Biochemist: The target is bacterial ribose-5-phosphate isomerase B: MSKKIFLATDHGAFEQKEAVKKFLIEEGYEVVDLGTHSIDSCHYPEYAVSLAKAVQKEGKGILLCGSGIGVCMVANKFKGIRAALCHNVDLARLSREHNNANVICFGGRISTSEEVLAMTKVWLATEFEGGRHQTRIDMFTDLGEN

The starting design is a 66-residue minibinder: SKEKAIAQLMKAVRIAFEVGGPERQLPYVLRMLPSVAEERDMSEEEVKALLERVMREFEEAKAAAQ

This is the structural model for those sequences.
Amino acid sequence: MSKKIFLATDHGAFEQKEAVKKFLIEEGYEVVDLGTHSIDSCHYPEYAVSLAKAVQKEGKGILLCGSGIGVCMVANKFKGIRAALCHNVDLARLSREHNNANVICFGGRISTSEEVLAMTKVWLATEFEGGRHQTRIDMFTDLGEN
Amino acid sequence: SKEKAIAQLMKAVRIAFEVGGPERQLPYVLRMLPSVAEERDMSEEEVKALLERVMREFEEAKAAAQ
Repeated sequence: MSKKIFLATDHGAFEQKEAVKKFLIEEGYEVVDLGTHSIDSCHYPEYAVSLAKAVQKEGKGILLCGSGIGVCMVANKFKGIRAALCHNVDLARLSREHNNANVICFGGRISTSEEVLAMTKVWLATEFEGGRHQTRIDMFTDLGEN
Repeated sequence: SKEKAIAQLMKAVRIAFEVGGPERQLPYVLRMLPSVAEERDMSEEEVKALLERVMREFEEAKAAAQ
């Protein structure tokens, strides 16, 4: 097991979350599924908060909801979290290469399971470039809540 | 480096075509090229070669999906 990956979604992207979970397990990741565990409705901020707090400690996170927007907003309120909302593979690549994203967000109504899997695999395979991009990250690394 | 950036781009291209489907992913893959080329000061010949590599990956992925 190379790296720990936290997963969370509301009911709006439950099937995409399960597809990503299966893929990550098959690829040998240590997956911590923070919910939801059913299609029953719940409040997306609860799952986004749980995942953000976990990623503050270690690893990376994958957050989903209907559009991905709300969970991305919530995650980015946490100090040290760099959450990127992505709807294509170029954004997924850039979010790692340029922005050192440690959380990626998807919308279940926006992206198919195949698209989410492609973006996830690109995201995990892309290394941060550093250099001037680290300089920019340093300008805001202390923003946010504990 | 330019070499590392191109290698990461080509890895992303192959993943996108394999997992997300070549026809659905081609527009997004093609968007990668201008920014990498400009950022890395690629010559016209280097850009042409890179595009040809991408299009070969596209055609190979299309053939494999049939």

Where does it sit?

Structural biologist: On a mostly helical patch. Binder helix 1 lies along the target stretch from Leu117 to Glu127, while helix 2 covers target Asn88, Val89, Asp90 and Arg93 and reaches charged residues beyond them. The structures are computed rather than measured, and so is every effect on binding, which reflects how a prediction rates the interface.

Biochemist: What does Gln8 to Arg do, in binder helix 1?

Structural biologist: The predicted effect is negative. Gln8 rests against target Thr126 and Glu127 and hydrogen-bonds to the latter's backbone. The arginine design has no reliable placement, so its contacts are unknown. The start remains the incumbent, the best design so far, on which each swap is made.

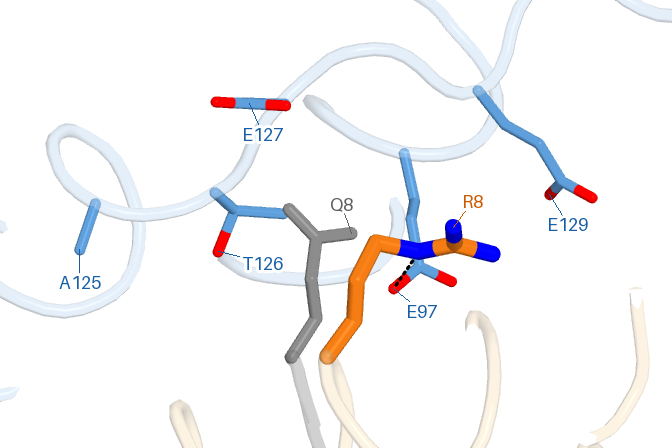
Gln8 to Arg, with the old side chain gray, the new one orange, and target residues including Thr126 and Glu127 blue. Each close-up shows one of several predicted models, with close polar atoms joined by dashes; the discussion ignores those that don't recur across predictions.

Biochemist: And Val36 to Gln, in binder helix 2?

Structural biologist: Its predicted effect is also negative. Val36 only grazes target Arg93, and the glutamine design cannot be positioned with confidence, so the contacts leave this unexplained.

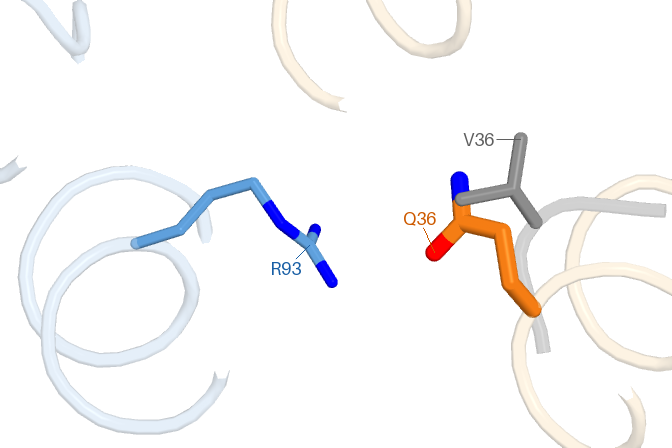
Val36 to Gln, beside target Arg93.

Biochemist: What about Tyr28 to His, on the same helix?

Structural biologist: The predicted effect is neutral, and the incumbent keeps tyrosine. Either ring lies against target Asn88, which suggests that this contact tolerates a smaller aromatic side chain.

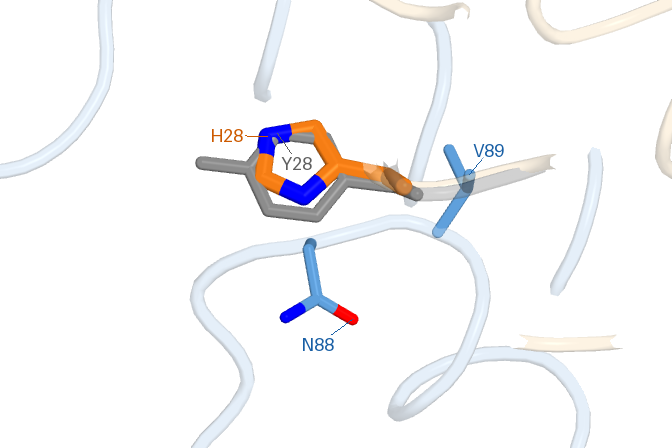
Tyr28 to His, with target Asn88 and Val89.

Biochemist: How does Arg31 to Gln fare, a turn further along?

Structural biologist: The predicted effect is positive, making this design the incumbent. Arginine only brushes target Asp90, despite their opposite charges, whereas glutamine forms a hydrogen bond with it. The shorter side chain may simply be better placed to meet the carboxylate.

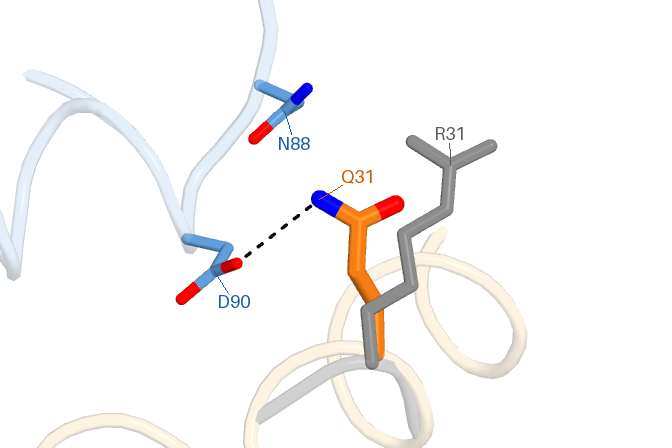
Arg31 to Gln, with target Asn88 and Asp90.

Biochemist: Back in helix 1, what comes of Ala12 to Leu?

Structural biologist: A positive predicted effect, so Leu12 is carried forward with Gln31. Alanine reaches only target Val122, while leucine also meets Arg93, Ala125 and Thr126, probably filling space that a methyl group leaves empty. Binder Ser35 gains a hydrogen bond to target Arg93. Binder Gln8 leaves target Thr126 and Glu127 and instead hydrogen-bonds to the backbone of Ala125.

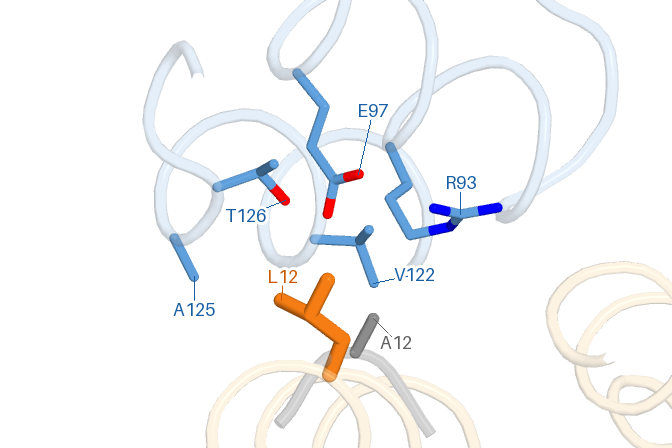
Ala12 to Leu, among target Arg93, Val122, Ala125 and Thr126.

Biochemist: What happens with Gln25 to Leu, in helix 2?

Structural biologist: The predicted effect is negative. Gln25 skims target Val89, Glu115 and Ala118, and leucine settles against Ala118 alone. Binder Tyr28 gains contact with target Glu115, binder Ser35 hydrogen-bonds to target Asp90, and binder Glu39 shifts its salt bridge from target Arg132 to Arg93. Binder Ala16 and Gln31 lose their packing against target Val89 and Asp90, respectively. This mixed exchange offers no clear cause.

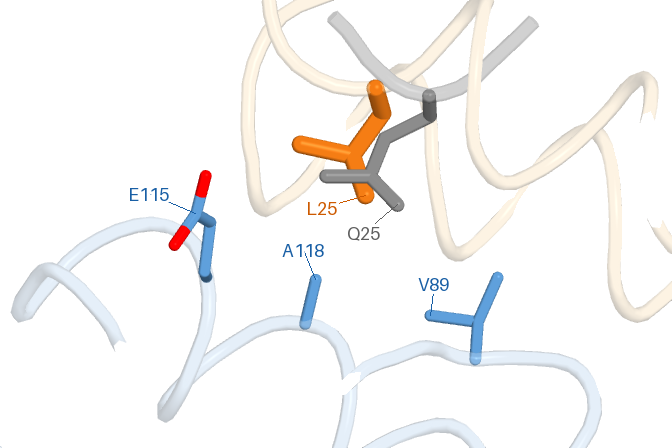
Gln25 to Leu, with target Val89, Glu115 and Ala118.

Biochemist: And Met32 to Leu, midway along that helix?

Structural biologist: Here the predicted effect is strongly negative. Both side chains lie across target Val89, Asp90 and Arg93, but the surroundings change. Binder Leu12 loses target Ala125, and binder Gln31 loses target Asp90, which gains a hydrogen bond from binder Ser35. Binder Glu39 trades target Arg132 for Arg93 and nears the like-charged Glu97. Branched leucine may fit this surface less easily than flexible methionine.

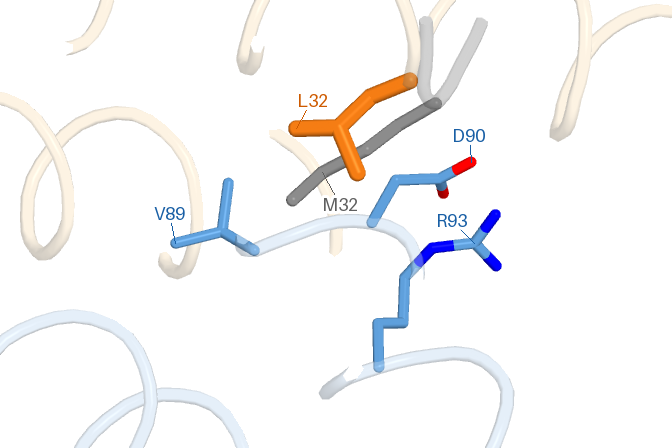
Met32 to Leu, with target Val89, Asp90 and Arg93.

Biochemist: What does Gln31 to Tyr give?

Structural biologist: A negative predicted effect, so glutamine stays. In the incumbent it sits against target Asp90, which tyrosine hardly contacts. As with arginine, a larger side chain seems less able to engage that aspartate.

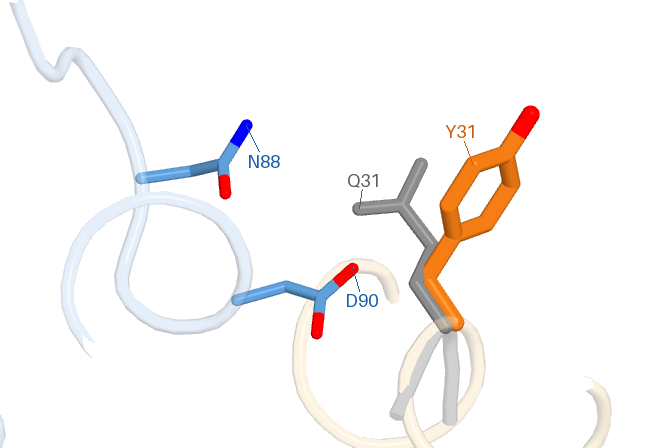
Gln31 to Tyr, near target Asn88 and Asp90.

Biochemist: How about Val19 to Asp, near the end of helix 1?

Structural biologist: The predicted effect is strongly negative. Valine nestles against target Leu117 and Ala118, and no dependable arrangement emerges with aspartate. Stripping water from a carboxylate to place it on that nonpolar patch is probably costly.

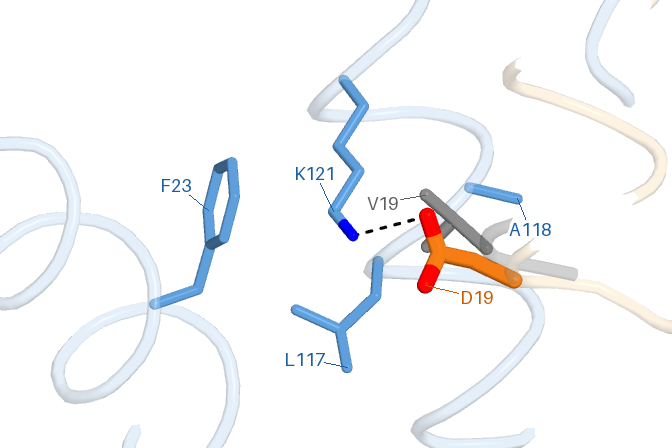
Val19 to Asp, with target Phe23, Leu117, Ala118 and Lys121.

Biochemist: And Gln25 to Asn?

Structural biologist: That swap has a negative predicted effect. The shorter amide keeps a faint contact with target Val89 but loses those with Glu115 and Ala118, suggesting that reach matters here.

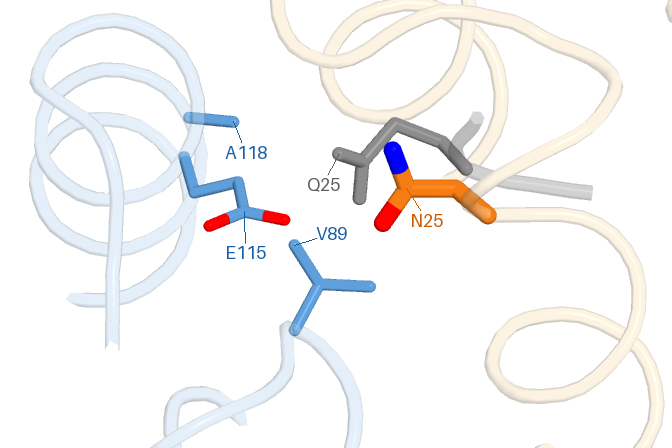
Gln25 to Asn, near target Val89, Glu115 and Ala118.

Biochemist: What follows from Val29 to Leu, in helix 2?

Structural biologist: A large negative predicted effect. Valine makes only glancing contact with target Val89, and the leucine design's placement is uncertain. Extra bulk might disturb the binder's own packing, but the contacts do not establish that.

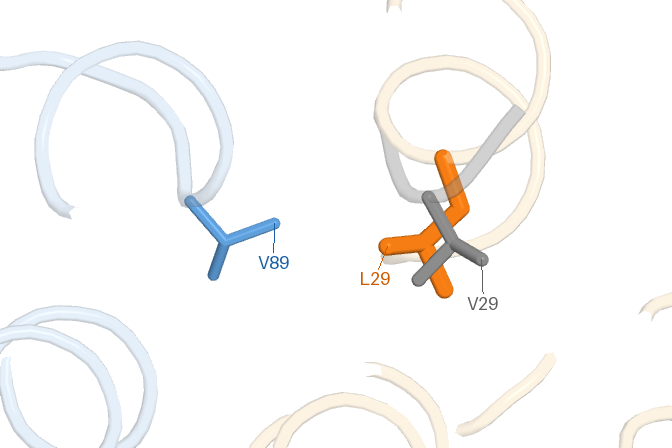
Val29 to Leu, beside target Val89.

Biochemist: How does Val19 to Met compare with the incumbent?

Structural biologist: The predicted effect is about neutral, and valine is retained. Methionine keeps target Leu117 and Ala118 and extends to target Phe23 and Lys121. Taken with aspartate, this suggests that being nonpolar matters more here than touching additional residues.

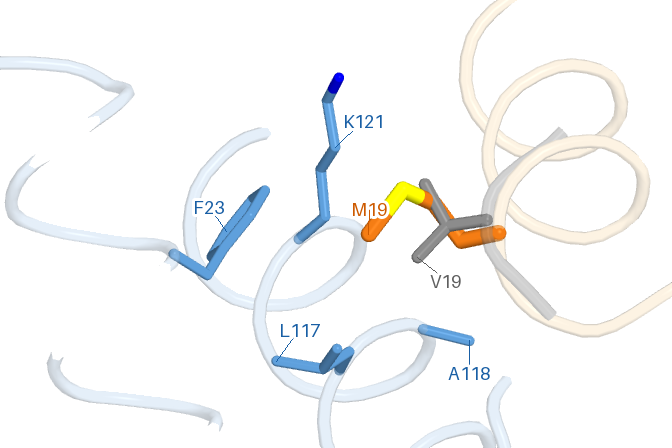
Val19 to Met, with target Phe23, Leu117, Ala118 and Lys121.

Biochemist: What about Ile15 to Glu, a turn earlier in helix 1?

Structural biologist: Its predicted effect is strongly negative. Isoleucine leans on target Lys121 and Val122, while glutamate yields no trustworthy model of the complex. A nearby lysine might seem to invite an acid, but much of its side chain is hydrocarbon, and together with valine it probably offers a nonpolar surface.

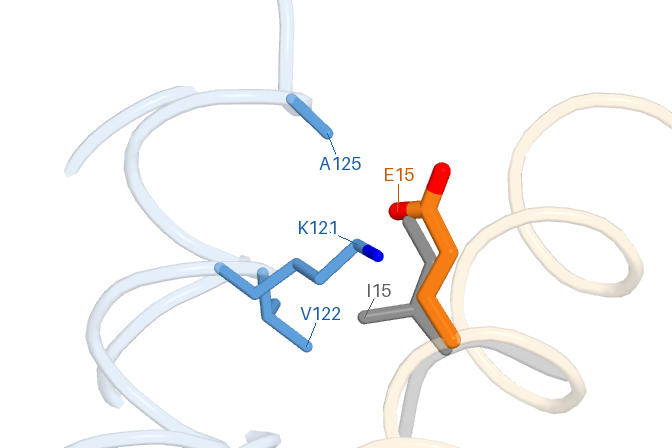
Ile15 to Glu, with target Lys121, Val122 and Ala125.

Biochemist: And Met32 to Tyr?

Structural biologist: Again the predicted effect is strongly negative. Tyrosine meets target Val89, Asp90 and Arg93 just as methionine does, so the contacts do not explain it. Since leucine also fares badly, a slender, adaptable chain may be what fits.

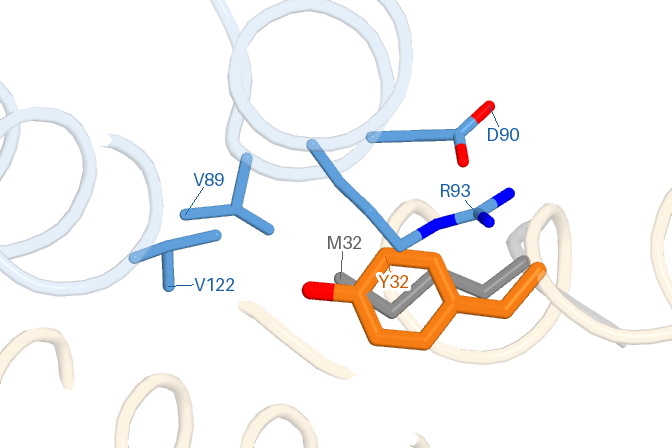
Met32 to Tyr, among target Val89, Asp90, Arg93 and Val122.

Biochemist: What does Gln25 to Met do?

Structural biologist: The predicted effect is positive, and this becomes the incumbent. Methionine packs against target Glu115 and Ala118, which glutamine only skims. Binder Tyr28 gains packing and a hydrogen bond with target Glu115, and binder Ser35 a hydrogen bond with target Asp90. Binder Ala16, Gln31 and Glu39 lose target Val89, Asp90 and Arg132, respectively. Leucine at this position shares most of those changes, so the advantage may lie in methionine reaching Glu115, which leucine and asparagine miss, and in the tyrosine's hydrogen bond.

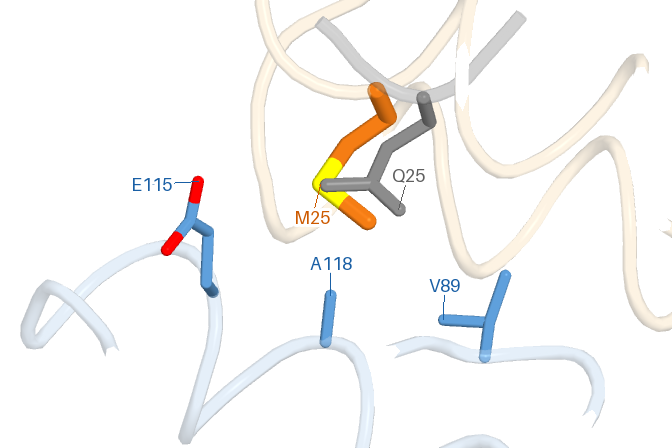
Gln25 to Met, with target Val89, Glu115 and Ala118.

Biochemist: How does Ser35 to Trp fare, further along helix 2?

Structural biologist: The predicted effect is strongly negative. Serine hydrogen-bonds to target Asp90 and Arg93, and tryptophan gives up both to lie against Leu94. Binder Met25, Tyr28 and Met32 lose packing with target Ala118, Glu115 and Arg93, respectively, as though the large ring wedges the helix away. Binder Glu39 gains a hydrogen bond to target His98 but approaches the like-charged Glu129.

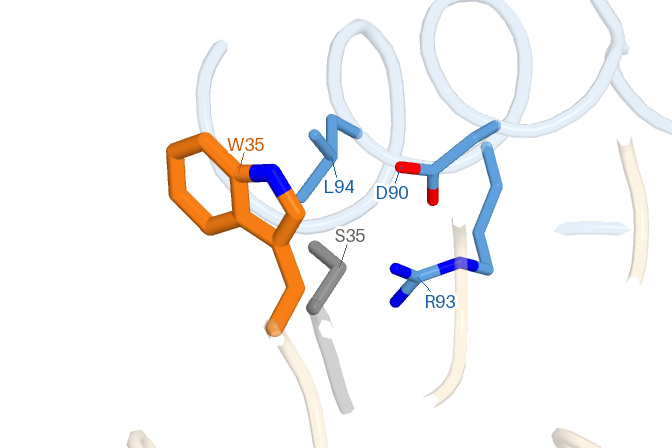
Ser35 to Trp, with target Asp90, Arg93 and Leu94.

Biochemist: In helix 1, what comes of Leu12 to Arg?

Structural biologist: A strongly negative predicted effect. The incumbent's leucine sits among target Arg93, Val122 and Ala125. The arginine design cannot be placed reliably, but a long, positively charged chain probably suits neither the nonpolar neighbors nor the target's own arginine.

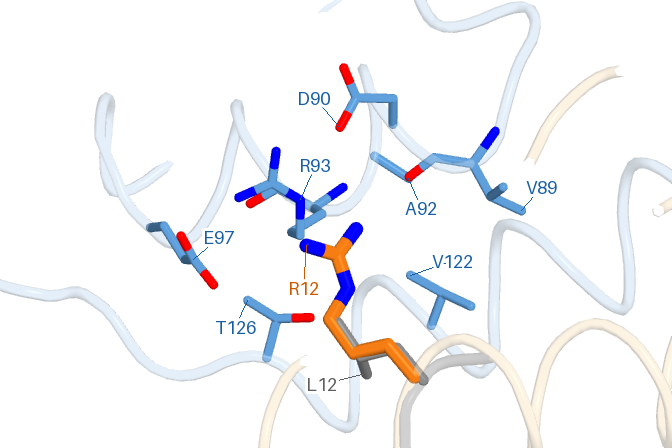
Leu12 to Arg, laid onto the earlier design's pose, with target Arg93, Glu97 and Val122.

Biochemist: And Leu12 to Phe?

Structural biologist: This predicted effect is strongly negative too. No convincing placement shows what replaces leucine's contacts with target Arg93, Val122 and Ala125. Nonpolar character alone seems insufficient: alanine may underfill the space, while a rigid ring may overfill it.

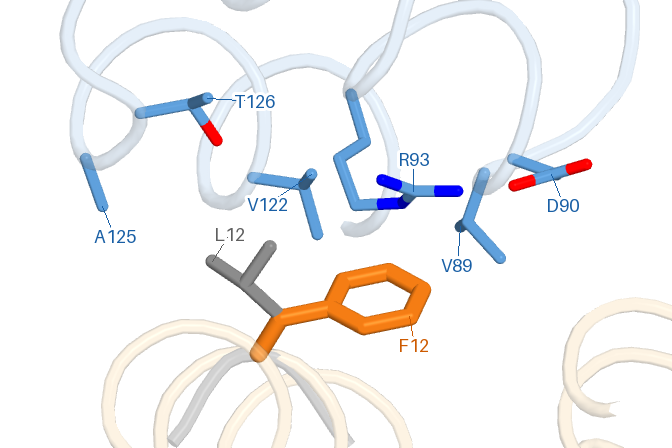
Leu12 to Phe, among target Val89, Arg93, Val122 and Ala125.

Biochemist: Which design is best overall?

Structural biologist: The one combining Ala12 to Leu, Gln25 to Met and Arg31 to Gln. It is predicted to be far better than the start, with a confidently modelled interface.

Its sequence is: SKEKAIAQLMKLVRIAFEVGGPERMLPYVLQMLPSVAEERDMSEEEVKALLERVMREFEEAKAAAQ

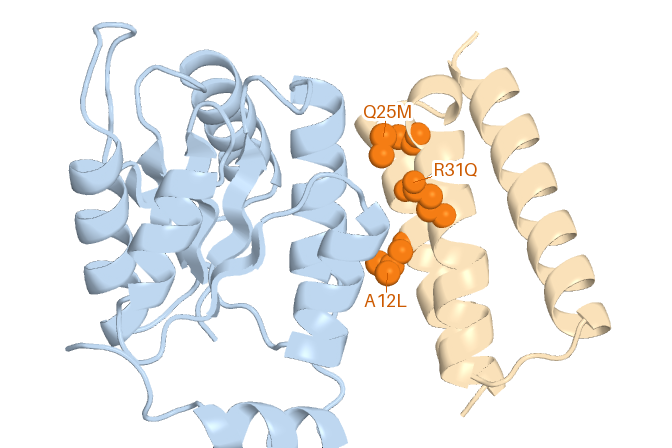
The final complex, with the target pale blue, the binder pale orange, and side chains that differ from the start as orange spheres.

Biochemist: So what does this target want from a binder?

Structural biologist: On binder helix 1, the predictions favor a nonpolar stripe: leucine at 12, isoleucine at 15, and valine or methionine at 19, covering the target surface from Leu117 to Ala125. Binder Gln8 adds a hydrogen bond to the target backbone.

On helix 2, they favor flexible methionines at 25, against target Glu115 and Ala118, and at 32, across target Val89, Asp90 and Arg93. Binder Tyr28 sets a ring against target Asn88 and hydrogen-bonds to Glu115, and the binder's small, polar Ser35 links target Asp90 and Arg93. Glutamine is preferred at 31, although its contact with the target does not persist in the final design. Binder Glu39 and Arg40 form salt bridges with target Arg93 and Glu129, and binder Arg24 rests on target Glu115, but no swap tests those three.

The predictions disfavor charge at binder positions 12, 15 and 19, large rings at 12, 31, 32 and 35, and leucine at 25 or 32. They also favor keeping binder Val29 and Val36, however little of the target those residues touch.